# A minibinder against GldC, mutation by mutation

We start with a 90-residue minibinder that lays its first strand alongside a strand of its target, the gliding motility protein GldC.

The target sequence: MSSKKSTIQVNVETDENNIPENLTWSAQDGGVENEEAKAVMLSLWDHHNQETLRIDLWTKDMPMDEMKKFFHQTLVTMSDTYYRATNDEKMTETMKDFCDYFAEKLDLKKE

The starting binder: NDPESEPHKRPAGIAVSLVKGDETLFEFSFRADMDNDDDSVISIVHDGKTVKYSLAEKGKAKAHLLAIYAATEKEIIKRAIRISLQLFFN

The two are predicted to dock like this:
Amino acid sequence: MSSKKSTIQVNVETDENNIPENLTWSAQDGGVENEEAKAVMLSLWDHHNQETLRIDLWTKDMPMDEMKKFFHQTLVTMSDTYYRATNDEKMTETMKDFCDYFAEKLDLKKE
Amino acid sequence: NDPESEPHKRPAGIAVSLVKGDETLFEFSFRADMDNDDDSVISIVHDGKTVKYSLAEKGKAKAHLLAIYAATEKEIIKRAIRISLQLFFN
């Protein structure tokens, strides 16, 4: 049987000092082509070594307030993914409790 | 953390890190200080040791990465270094 392939691509543009200036990404099977992002987090599981490789990038014009929101939203969605992957209800609840604490301490709630 | 300035357009960053459990096996990171290049920080973590370089010491940081590359037997550390070189030392 042949496999089906889909590609997700992240492009990094840097200035003359190799500082990230613009990030774009594409997922053509999902209809995304060269869309801009100010921050990217990649986490890659190496099954053979049981190790995680992370690549984290953010651009010159990524505001710190938005970075805090990005981390919060990332943590929230990671909690949801953890639940879908494991059915571990108790740890998911604990993760979500931390997400609430994170948002509260950084004053991320909006009325 | 400076609410009086433009929201941190200046702290651009790169991090390439390899972790196993709660241990960082390798990290290359760069954090820009757009107000003062001398305050920009390059950081390399390997074998539990952290070495920091200024942006002016970029050549020394590159040499450090290449020395780790030459010495390590772990292919995934070699890949992390190649990514770091591509992203920051190209």

Every structure and every verdict on binding here is computed, not measured.

Binder residues Gly13, Ala15, Ser17 and Val19 form backbone hydrogen bonds with target residues Trp58, Asp56, Arg54 and Thr52, respectively. Around this seam, the binder's Phe30, Ala32 and Met34 gather on target Ile19, its second helix lies against target Val12, Ile55 and Leu57, and its Lys74 forms a salt bridge with target Glu51.

We compare each variant with the reference, meaning the best design so far.

## P7E and A15S

The binder's Pro7 sits in a loop without lasting target contact, while Ala15, in the first strand, pairs with target Asp56. We expect no effect on affinity from P7E with A15S, so the reference stays. Glu7 finds no partner, and Ser15 keeps the same hydrogen bonding, presumably because it runs through the backbone.

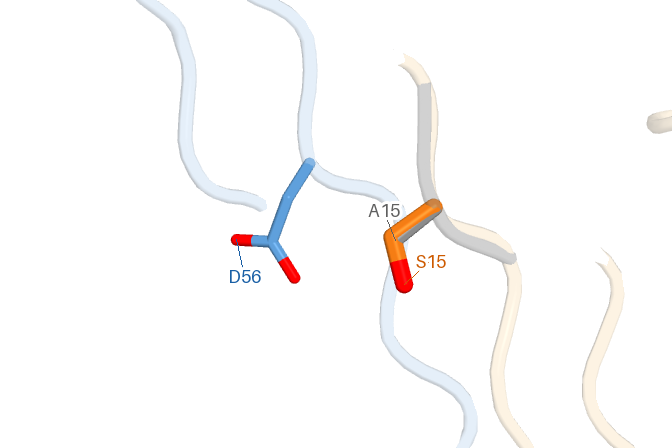
A15S beside target Asp56, with the old side chain in gray, the new one in orange and the target in blue. In every panel, a dashed line is a polar contact in that particular model; the discussion ignores those that don't recur across predictions.

## D37L

Asp37, in a binder loop, has no regular partner on the target. The D37L mutation boosts predicted affinity, and we carry it forward. Leu37 only grazes target Asn17 and Ile19, but binder Arg10 now meets target Asp61, and binder Leu55 meets target Asn17. Trading a charge for a hydrophobic side chain near Ile19 may help the surrounding loops settle.

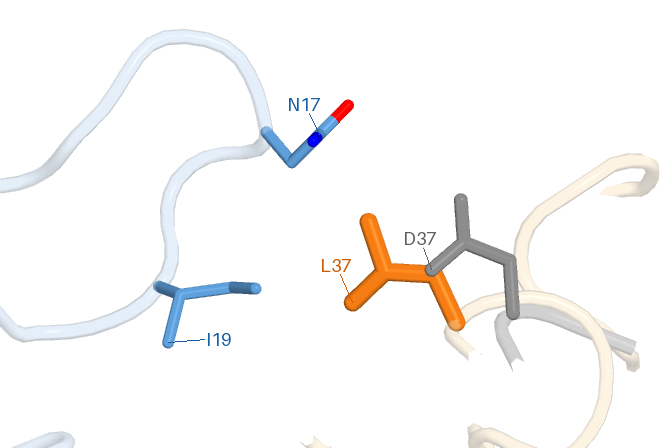
D37L with target Asn17 and Ile19.

## A12L and G13Q

In the binder's first strand, Ala12 rests against target Thr59 and Lys60, and Gly13 pairs with target Trp58. These mutations, placed in the reference, leave predicted binding where it is, and we keep neither.

Leu12 moves onto Trp58. Gln13 retains the pairing, touches target Ile19 and hydrogen-bonds to the Lys60 backbone. However, binder Arg10, Pro11 and Leu55 lose their contacts with target Asp61, Trp58 and Asn17, so gains and losses may cancel.

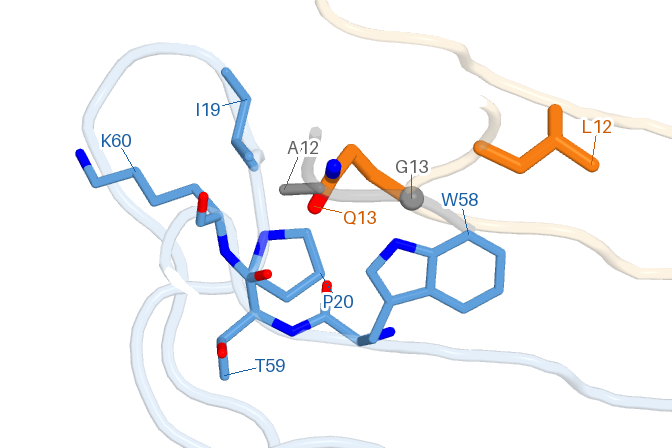
A12L and G13Q among target Ile19, Trp58, Thr59 and Lys60.

## D2I and I14E

The binder's Asp2 is a loop residue off the interface, whereas first-strand Ile14 lies against target Pro20 and Leu57. The binder bearing D2I and I14E is predicted to underperform the reference, and we drop it. Glu14 has the same nonpolar neighbours, which offer a carboxylate little in return for shedding water. That is the likely cost, although we cannot exclude D2I.

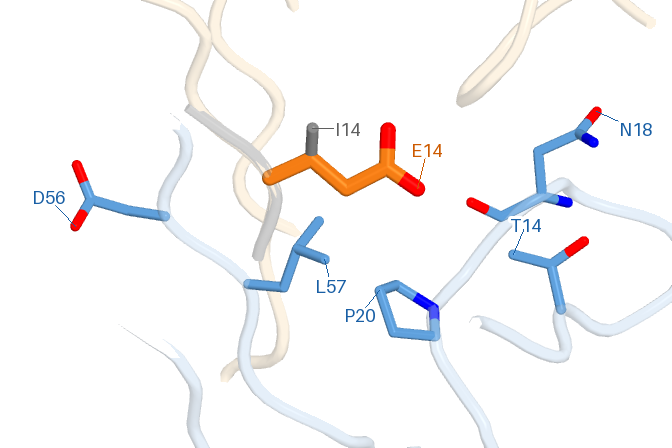
I14E with nearby target residues, including Pro20 and Leu57.

## L55Q

Leu55, in a binder loop, leans on target Asn17. Basically, L55Q pushes predicted binding neither up nor down, so leucine stays. Gln55 only brushes Asn17, which suggests that close contact here matters little.

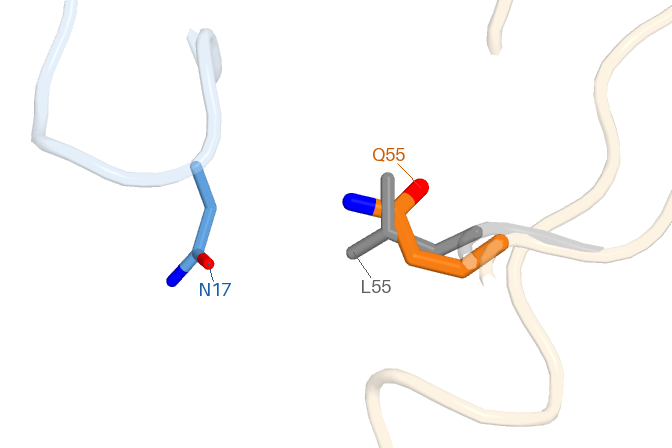
L55Q beside target Asn17.

## I76F and F88P

In the binder's second helix, Ile76 touches target Asp46 and Phe88 touches target Asn18. There is reason to expect that I76F with F88P makes binding weaker, so the reference stands.

Phe76 adds target Leu53 to its contacts, Pro88 hardly reaches Asn18, and binder Leu87 gains a backbone hydrogen bond to Asn18. Meanwhile, binder Lys74 loses its salt bridge with target Glu51, and binder Leu55 leaves target Asn17. The aromatic ring may crowd the Glu51 region, or proline may distort the helix; we cannot separate the two.

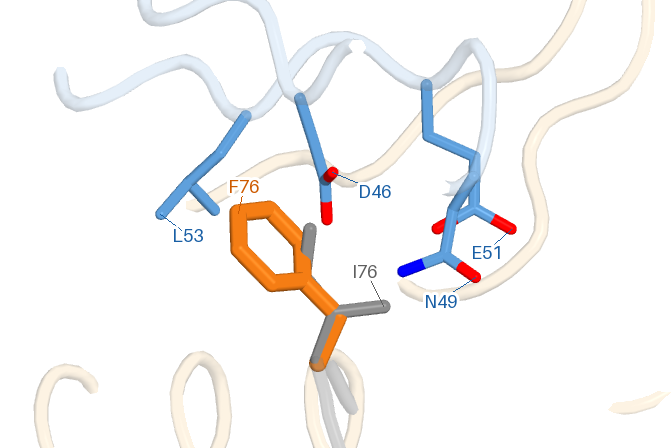
I76F among target Asp46, Asn49, Glu51 and Leu53.

## I76T

Now the binder's Ile76, against target Asp46, changes alone to threonine. The predicted effect on affinity is beneficial, and I76T joins the reference. Thr76 contacts target Asn49 and Glu51 and hydrogen-bonds to the latter, while binder Lys20 gains contact with target Gln50. A small side chain with a hydroxyl plausibly suits this polar patch better than a hydrocarbon does.

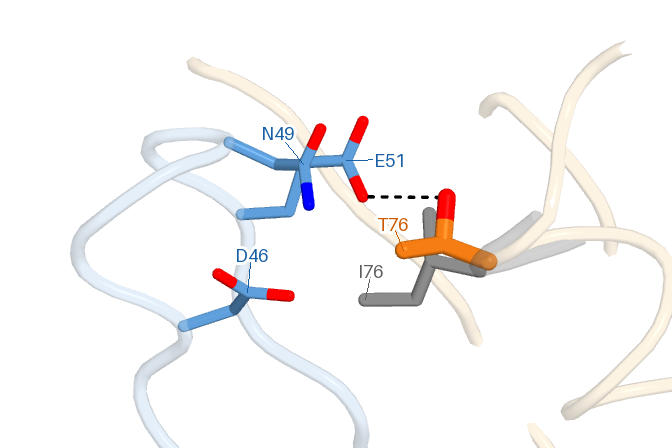
I76T with target Asp46, Asn49 and Glu51.

## P11Y and I14M

Back in the binder's first strand, Pro11 makes a backbone hydrogen bond to target Trp58, and Ile14 touches target Pro20 and Leu57. Together, P11Y and I14M boost predicted affinity, and both are carried forward.

Tyr11 keeps the hydrogen bond and reaches target Met64, as does binder Lys9. Met14 retains Pro20 but gives up Leu57, and binder Arg10 loosens from target Pro63. Aromatic rings sit well against methionine, so Tyr11 is a plausible contributor, though this variant does not isolate it.

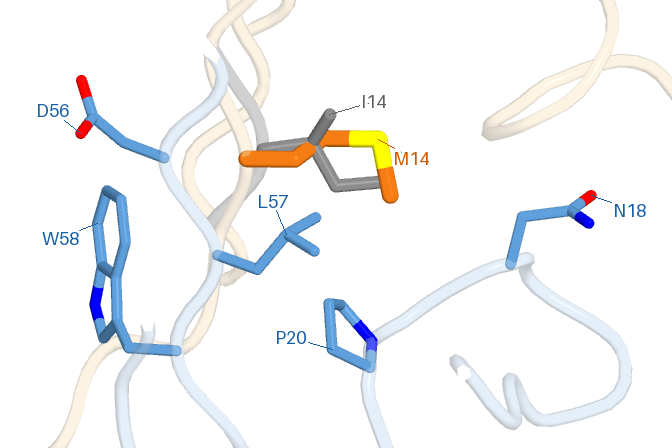
I14M with target residues including Pro20, Leu57 and Trp58.

## A12L and V16E

Along the same binder strand, Ala12 meets target Thr59 and Lys60, and Val16 skims target Leu53 and Arg54. Placed in the reference, A12L and V16E shift predicted binding sharply for the worse, and we discard both.

Leu12 adds target Ile19, Glu16 presses against Leu53, and binder Lys9 loses target Met64. Since leucine at position 12 is tolerated alongside G13Q, suspicion falls on the charge beside hydrophobic Leu53. The backgrounds differ, though, so this remains an inference.

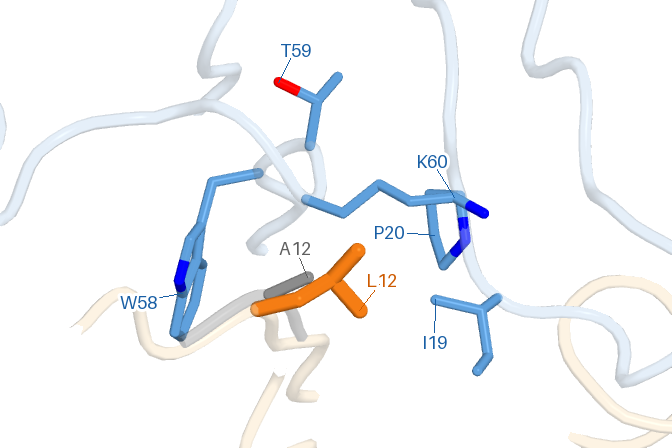
A12L among target Ile19, Trp58, Thr59 and Lys60.

## M14I and A15S

The binder's Met14 touches target Pro20, and its neighbour Ala15 pairs with target Asp56. The binder bearing M14I and A15S is predicted to perform like the reference, which stays. Ile14 keeps Pro20 and regains target Leu57, and Ser15 preserves the pairing. Either hydrophobic residue seems adequate at position 14, pointing indirectly to Tyr11 for the earlier gain.

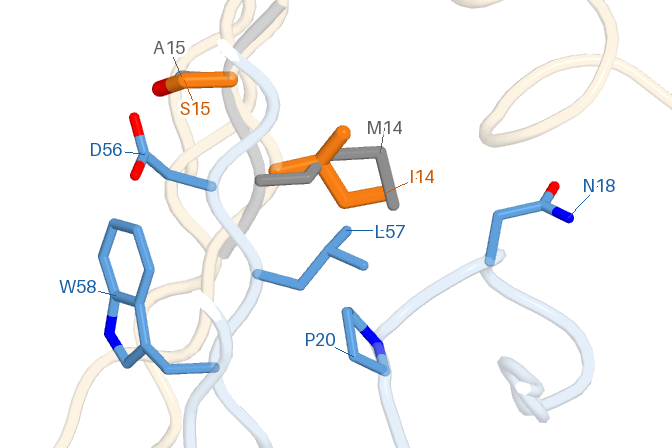
M14I and A15S with target Pro20, Asp56 and Leu57.

## R10E

Arg10, in a binder loop, makes glancing contact with the target from Lys60 to Pro63. Basically, R10E pushes predicted binding nowhere, so arginine stays. Glu10 hydrogen-bonds to the backbone of target Met64, while binder Lys9 loses its contact with that residue. The sign of the charge here appears unimportant.

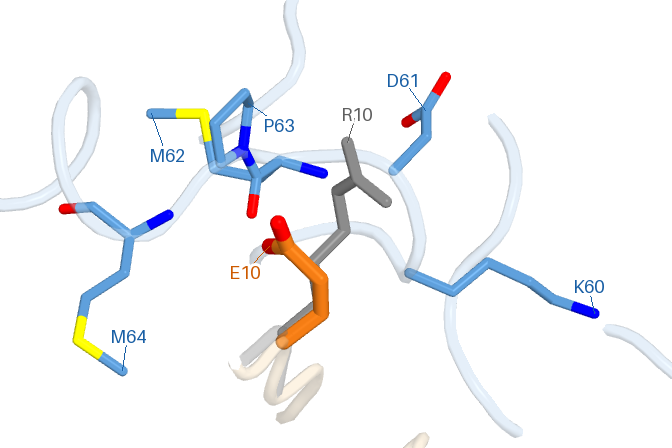
R10E beside the target stretch from Lys60 to Met64.

## A15R and H46Y

The binder's Ala15 pairs with target Asp56, while its third-strand His46 has no lasting target contact. There is reason to expect that A15R with H46Y makes binding neither stronger nor weaker, and we keep neither. Arg15 maintains the pairing and adds a salt bridge to Asp56, but it also approaches target Arg54, so repulsion may offset attraction. Tyr46 stays off the interface.

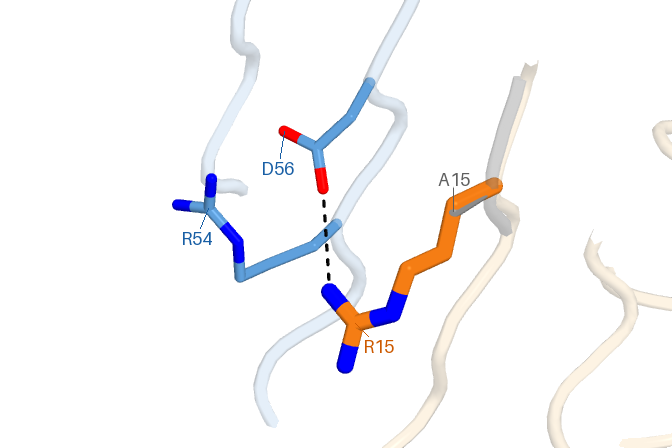
A15R with target Arg54 and Asp56.

## F88L

Phe88, in the binder's second helix, rests on target Asn18. No effect on affinity is expected from F88L, and phenylalanine stays. Leu88 lightly touches target Asn17 and Asn18, while binder Leu87 shifts from target Val12 to Leu57. The aromatic ring therefore seems dispensable.

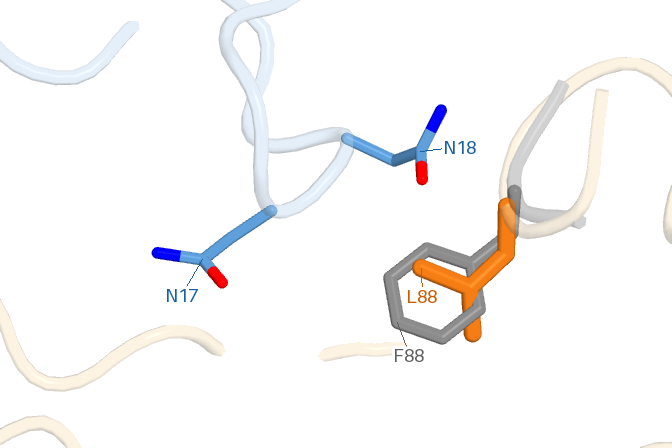
F88L beside target Asn17 and Asn18.

## A15E

We return to binder Ala15, opposite target Asp56. The A15E mutation is predicted to spare affinity, and the reference is unchanged. Glu15 brings a like charge near Asp56, and binder Lys9 loses target Met64, yet the backbone pairing holds. As with serine and arginine, that pairing appears to be what counts.

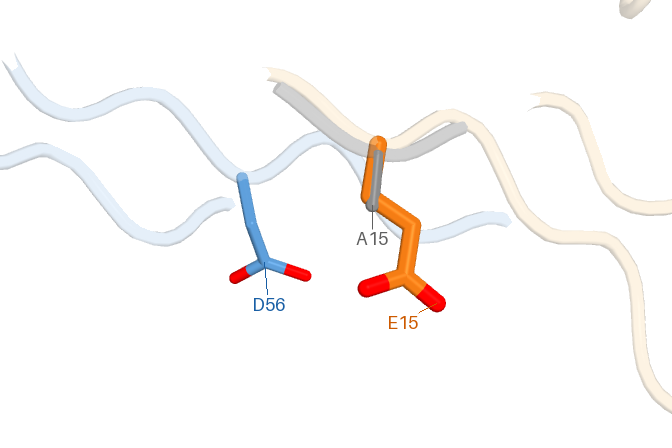
A15E beside target Asp56.

## D38E

Asp38 sits in a binder loop without a consistent target partner. D38E, placed in the reference, leaves modelled binding about where it is, and we do not keep it. Glu38 preserves the charge and likewise finds no partner. Binder Lys9 loses target Met64, a change the local contacts do not explain.

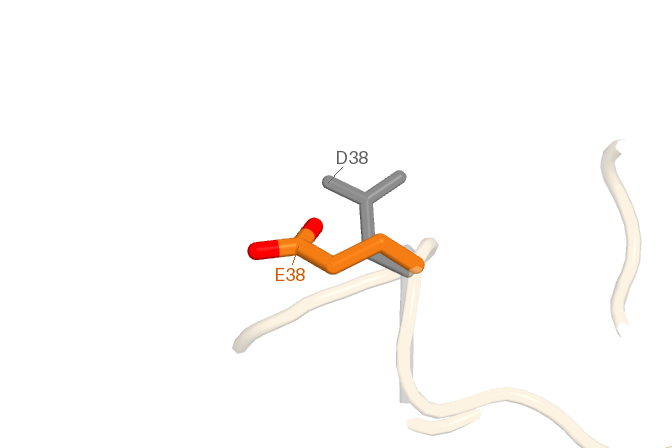
D38E, with no target residue close enough to draw.

## A12Y

The binder's first-strand Ala12, against target Thr59 and Lys60, now changes alone. The binder bearing A12Y is predicted to underperform the reference, so alanine stays.

Tyr12 adds target Ile19 and Asp61 and hydrogen-bonds to the Lys60 backbone. But binder Met14 moves from target Pro20 to Leu57, and binder Lys9 loses target Met64. The contacts alone do not explain the drop; perhaps the rigid ring is harder to accommodate than alanine, or than leucine paired with Gln13.

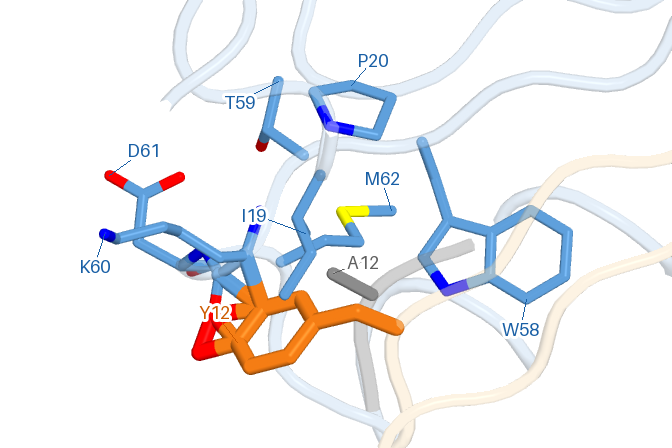
A12Y among target residues including Ile19, Thr59, Lys60 and Asp61.

## D37L, I76T, P11Y and I14M together

The best design overall carries these four mutations. Its predicted binding is far better than that of the start, and its interface is modelled with confidence.

Its sequence: NDPESEPHKRYAGMAVSLVKGDETLFEFSFRADMDNLDDSVISIVHDGKTVKYSLAEKGKAKAHLLAIYAATEKETIKRAIRISLQLFFN

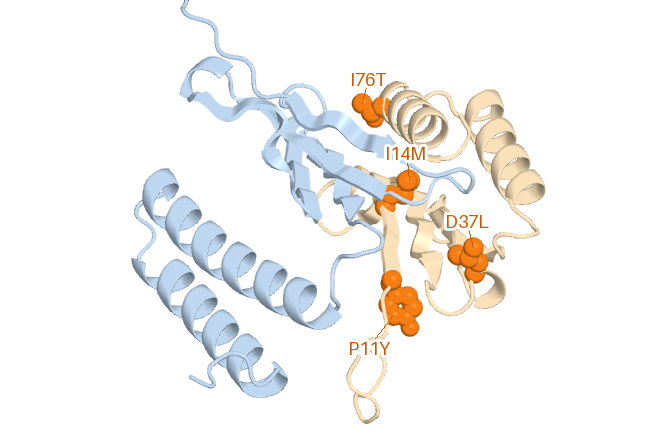
The whole final complex, with the target in pale blue, the binder in pale orange and the side chains changed by P11Y, I14M, D37L and I76T as orange spheres.

So what does GldC want? The predictions favor a binder strand that pairs through positions 13, 15, 17 and 19 with the target strand from Thr52 to Trp58, with considerable side-chain freedom at 15. On the binder, they favor isoleucine or methionine at 14, leucine over aspartate at 37, a small hydrogen-bonding threonine at 76 facing target Glu51, and probably tyrosine at 11 against target Met64.

They argue against tyrosine at binder position 12, where alanine suffices. Less certainly, because the mutations come in pairs, they disfavor glutamate at 14 or 16, and phenylalanine at 76 combined with proline at 88. Overall, they favor keeping the strand pairing, meeting polar patches with polar groups, and holding charge away from the target's hydrophobic surface.